Researcher: The target is a DUF3892 domain-containing protein from Archangiaceae, possibly just one domain of it: MASKWADYIITAVRFDTTGSRRIISLRVYPDEGSSLGESAVWSFEQVAQAILNGSTFVTATKNSNGKLDKGASVELSLRTRRDDTAKDNLDNLPTF

The starting design is a nanobody: EVQLVESGGGLVQAGGSLRLSCVASGIISEKNPLAWYRQPPGNERDWVATILSGLPAYADSVKGRFTVSRDNAKNTLYLQMNSLEPEDTATYYCWDFKNRIWGQGTLVTVSS

How does it sit?

Modeller: Its CDR2 lies against the target helix carrying Q46, Q49 and N53. Binder P33 and F97 touch target W42, while framework Y37 and W47 cover target E38 to V41. Numbering is sequential along each chain, not an antibody scheme. Every structure and binding outcome here is computed, not measured.

Researcher: Take the binder replacements P to Y at position 33 and F to I at 97. Besides their shared contact with target W42, F97 touches Y8, P30 and A40.

Modeller: Computed binding goes down sharply, and no reliable pose emerges. Tyrosine may crowd a small site, or isoleucine may cover less than the ring did.

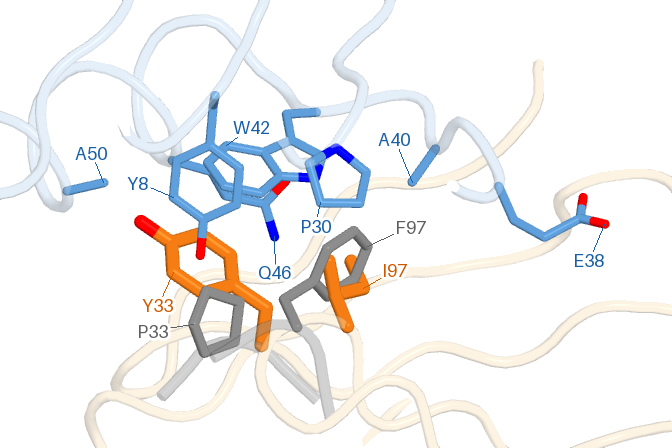
F to I at 97 and P to Y at 33 near target W42, with old side chains gray, new ones orange and target residues blue. Only one of the repeated predictions is pictured each time, with dashes for its possible hydrogen bonds; the discussion ignores those that don't recur across predictions.

Researcher: What about K to E at 31 with T to S at 50? K31 rests on target N53; T50 touches target W42 and hydrogen-bonds through its backbone to Q46.

Modeller: That is a poorer predicted binder. E31 still meets N53, but S50 only grazes target V41 and Q46, so losing threonine's methyl group may cost packing.

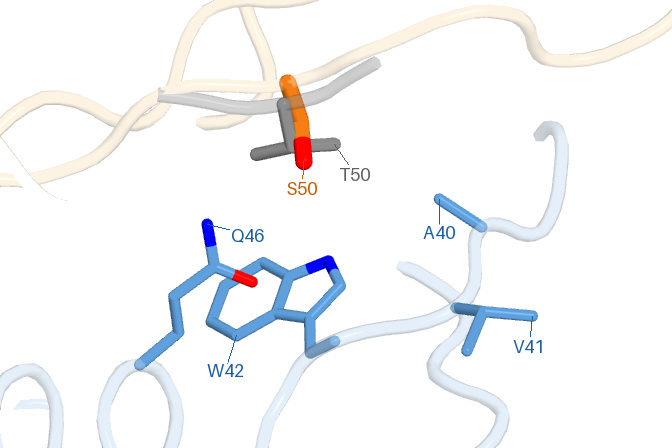
T to S at 50, with target V41, W42 and Q46.

Researcher: And P to W at 33, beside target W42, with R to I at 100? R100 touches target E32 and hydrogen-bonds to the D31 backbone.

Modeller: The pair is predicted to weaken binding greatly, leaving placement uncertain. Tryptophan may be too bulky, and isoleucine's side chain cannot hydrogen-bond.

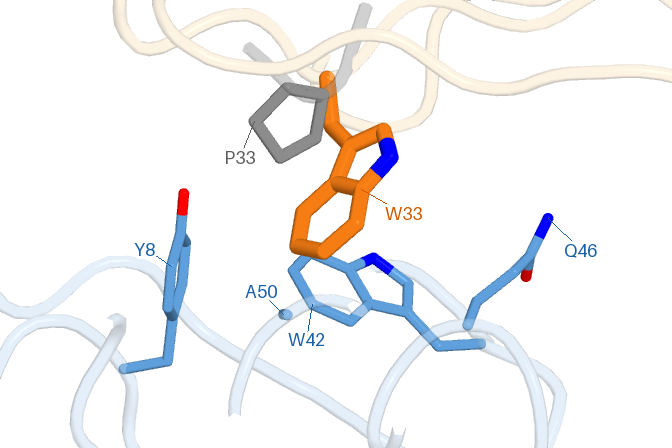
P to W at 33, with target Y8 and W42.

Researcher: Suppose I to S at 51, which grazes target Q46, accompanies F to N at 97, on the patch around target W42.

Modeller: The variant is far inferior by the score, with no dependable pose. Asparagine probably covers that hydrophobic patch poorly, though serine could also unsettle CDR2.

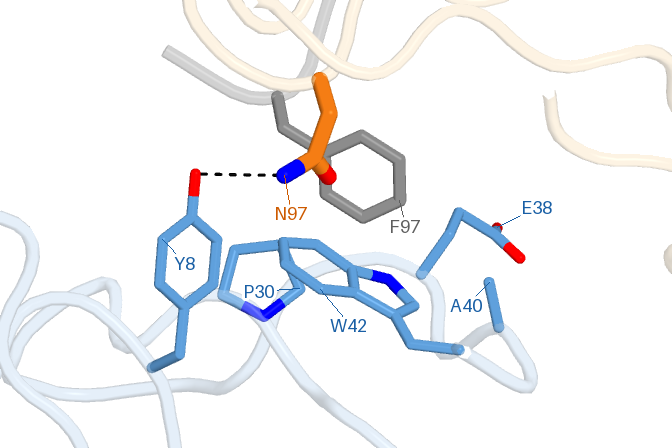
F to N at 97, with target Y8, P30 and W42.

Researcher: How about S to D at 53, which hydrogen-bonds to target N53, plus F to R at 97, on that same patch?

Modeller: It is predicted to bind much more weakly. Without a trustworthy pose, I can only suspect that burying arginine's charge is costly.

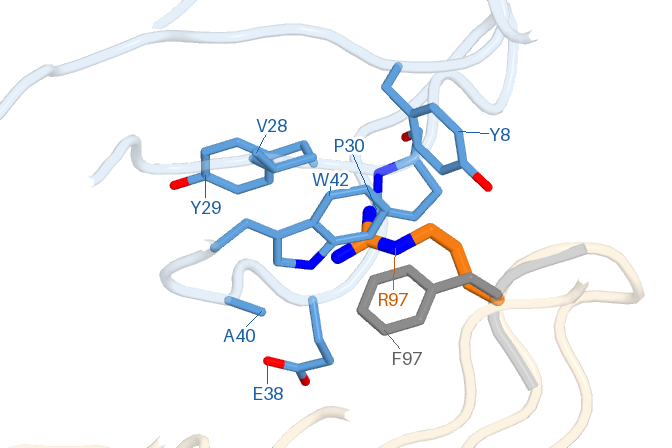
F to R at 97, laid onto the earlier design's pose, with target Y8, P30 and W42.

Researcher: Consider P to T at 56, which brushes target Q46, and R to K at 100, which contacts target D31 and E32.

Modeller: Computed binding goes up, and this becomes the baseline. Both new residues keep the old contacts, while binder S53 loses its hydrogen bond, so the contacts don't explain the gain.

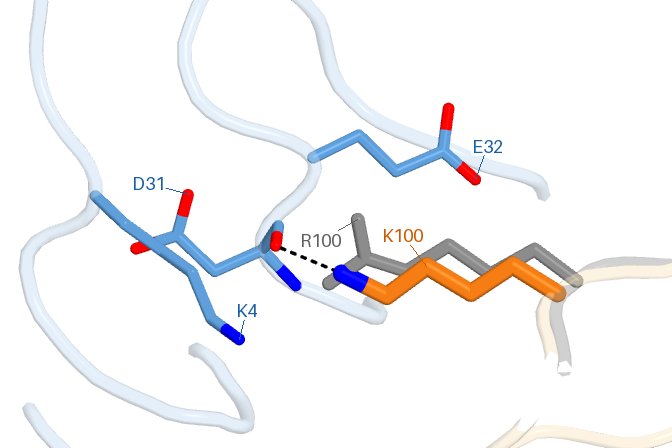
R to K at 100, with target K4, D31 and E32.

Researcher: What of L to D at 52 with T to R at 56? L52 lies against target Q46 and A50; T56 skims Q46.

Modeller: That is a much poorer predicted binder, with no convincing pose. Aspartate plausibly cannot replace leucine's nonpolar contact with the helix, though arginine may contribute.

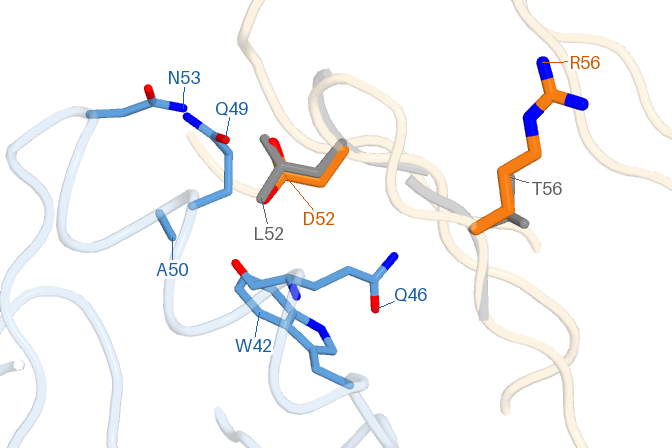
L to D at 52 and T to R at 56, laid onto the earlier design's pose, with target Q46 and A50.

Researcher: Take T to D at 50, against target W42 and Q46, and K to R at 100, beside target D31 and E32.

Modeller: Computed binding falls steeply. D50 hydrogen-bonds to W42 and Q46, and R100 trades E32 for target P30. Those bonds may not repay the cost of stripping water from aspartate.

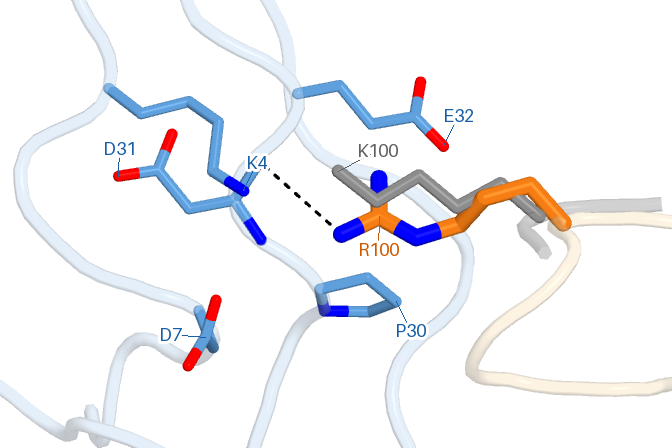
K to R at 100, with target P30, D31 and E32.

Researcher: And I to V at 51 with L to V at 52? The first hardly reaches target Q46; the second rests on Q46 and A50.

Modeller: They are predicted to weaken binding severely, and the pose is unresolved. Valine stays nonpolar but may be too short to reach the helix.

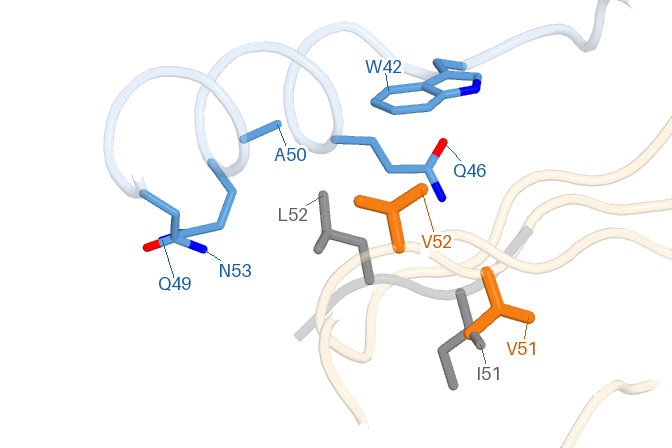
L to V at 52 and I to V at 51, with target Q46 and A50.

Researcher: What about S to Q at 53 and A to N at 57? S53 now grazes target Q49 and N53; A57 grazes target V41, S43 and Q46.

Modeller: This variant is predicted to bind more tightly and is the new baseline. Q53 lies against Q49 and hydrogen-bonds to N53, while N57 bonds to the V41 backbone and touches S43. The longer amides probably bridge gaps, though their contributions can't be separated.

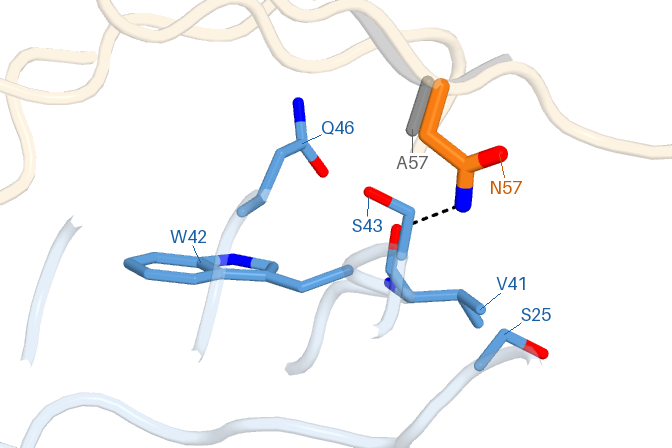
A to N at 57, with target V41 and S43.

Researcher: Suppose K to Q at 31, on target N53, comes with K to R at 100, on target D31 and E32.

Modeller: Computed binding is essentially unchanged, so the baseline stays. Q31 adds a hydrogen bond to N53, while R100 loses both contacts; the effects may cancel.

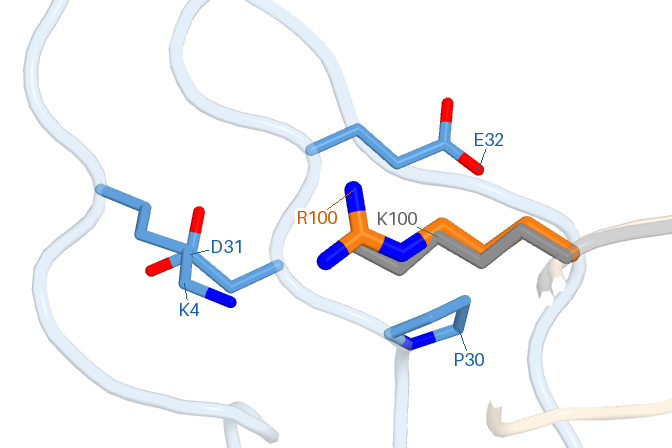
K to R at 100, with target D31 and E32.

Researcher: How about P to M at 33, on target W42, and L to S at 52, on target Q46, Q49 and A50?

Modeller: That is inferior by the score. M33 touches W42 and Q46, but S52 scarcely reaches the helix and binder T50 leaves W42. Lost packing is the likely cost.

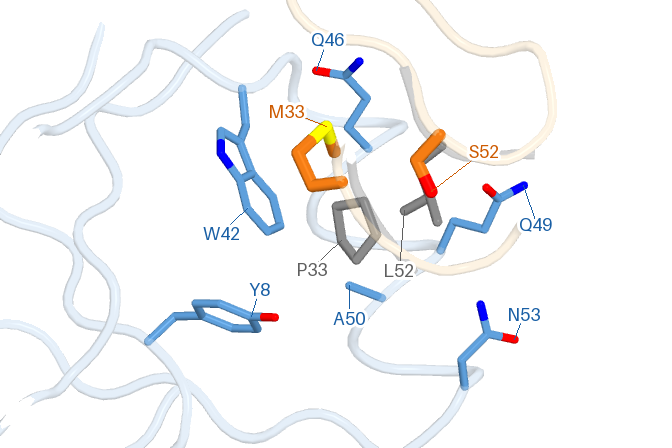
L to S at 52 and P to M at 33, with target W42, Q46 and A50.

Researcher: Consider T to L at 50, against target W42 and Q46, with W to N at 95, which brushes target P30 and E32.

Modeller: It is a better predicted binder and becomes the baseline. L50 keeps threonine's contacts, and N95 makes no steady contact. Binder F97 gains target V28 and Y29, and binder R45 forms a salt bridge with target E38, though K100 loses its hydrogen bond. Leucine may suit W42 better, or removing tryptophan may let the surfaces settle closer.

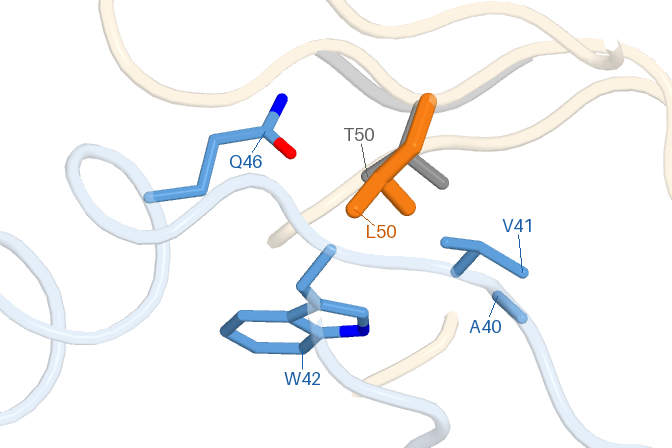
T to L at 50, with target W42 and Q46.

Researcher: And L to N at 52, on the target helix, with F to E at 97, on the widened patch around target W42?

Modeller: Computed binding drops a long way. N52 hydrogen-bonds to target Q46 but loses Q49 and A50, and E97 makes only glancing contacts. Both probably sacrifice nonpolar packing.

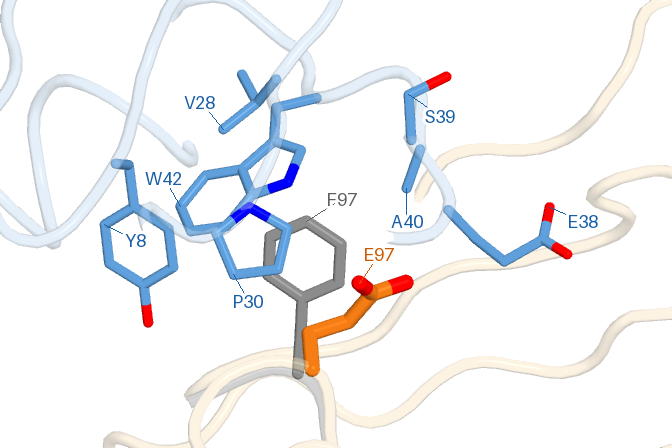
F to E at 97, with target P30, A40 and W42.

Researcher: What of F to W at 97, on that patch, with K to R at 100, now against target P30 and E32?

Modeller: They are about level by the score, and neither is kept. W97 retains phenylalanine's contacts and adds target S39; R100 forms a salt bridge with E32. The patch seems to accept a larger ring, but the extra contacts bring no clear gain.

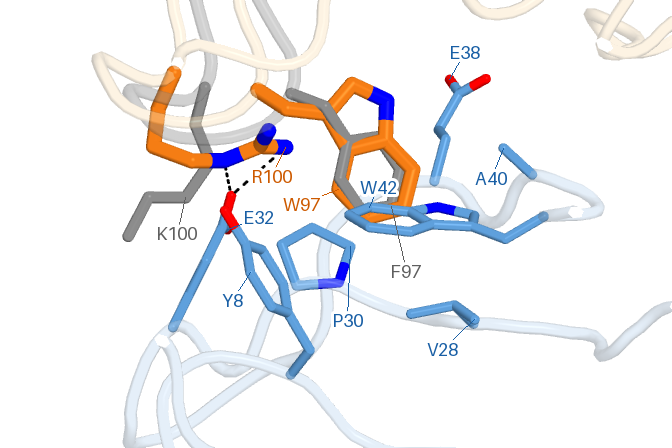
F to W at 97 and K to R at 100, with target P30, E32 and W42.

Researcher: Take K to I at 31, on target N53, and F to H at 97, whose contacts include target Y8, Y29 and W42.

Modeller: The variant is predicted to bind more weakly. I31 still touches N53. H97 hydrogen-bonds to W42 and the target E38 backbone but loses Y8 and Y29, while binder L52 leaves target Q49 and A50. The smaller, polar ring probably fills the patch less well.

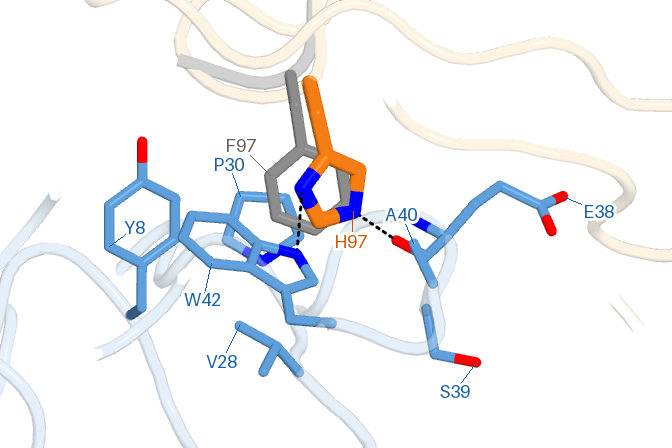
F to H at 97, with target Y8, E38 and W42.

Researcher: What about P to D at 33 and L to I at 50? Both touch target W42, and L50 also contacts Q46.

Modeller: That is a far poorer predicted binder. D33 hydrogen-bonds to target Y8 but leaves W42, I50 loses Q46, and binder K31 and L52 lose helix contacts. The new charge or isoleucine's branching may shift the fit.

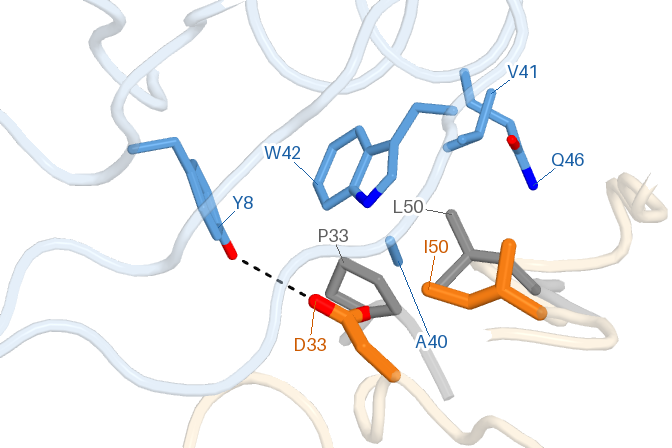
L to I at 50 and P to D at 33, with target Y8, W42 and Q46.

Researcher: Which design comes out best overall?

Modeller: The one carrying L50, Q53, T56, N57, N95 and K100, a far better predicted binder than the start, with a confidently modelled interface: EVQLVESGGGLVQAGGSLRLSCVASGIISEKNPLAWYRQPPGNERDWVALILQGLTNYADSVKGRFTVSRDNAKNTLYLQMNSLEPEDTATYYCNDFKNKIWGQGTLVTVSS

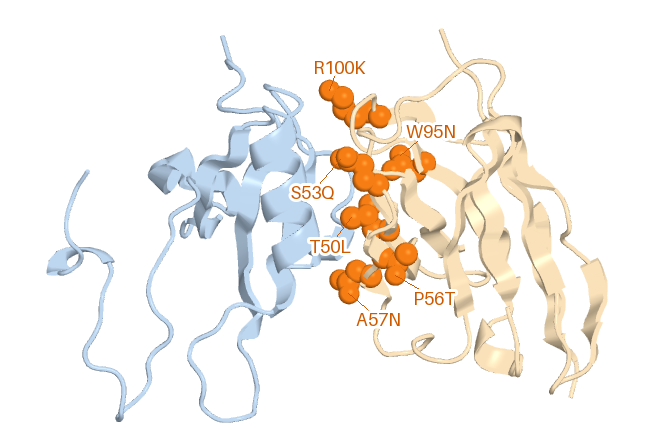
The final complex, with the target pale blue, the binder pale orange and side chains that differ from the start as orange spheres.

Researcher: So what does this target want?

Modeller: The predictions favor a nonpolar centre around target W42: phenylalanine or tryptophan at binder 97, proline at 33 and leucine at 50, with L52 and L55 against the helix. Around it, they favor amides at 53 and 57, reaching target N53 and the V41 backbone, and accept lysine or arginine at 100. Framework Y37 and W47 add packing, while R45 and D60 pair with target E38 and R14.

They disfavor charge at 33, 50, 52 or 97, bulk at 33, and smaller residues at 52 or 97, even when new hydrogen bonds form. Since replacements come in pairs, each single-position preference remains an inference.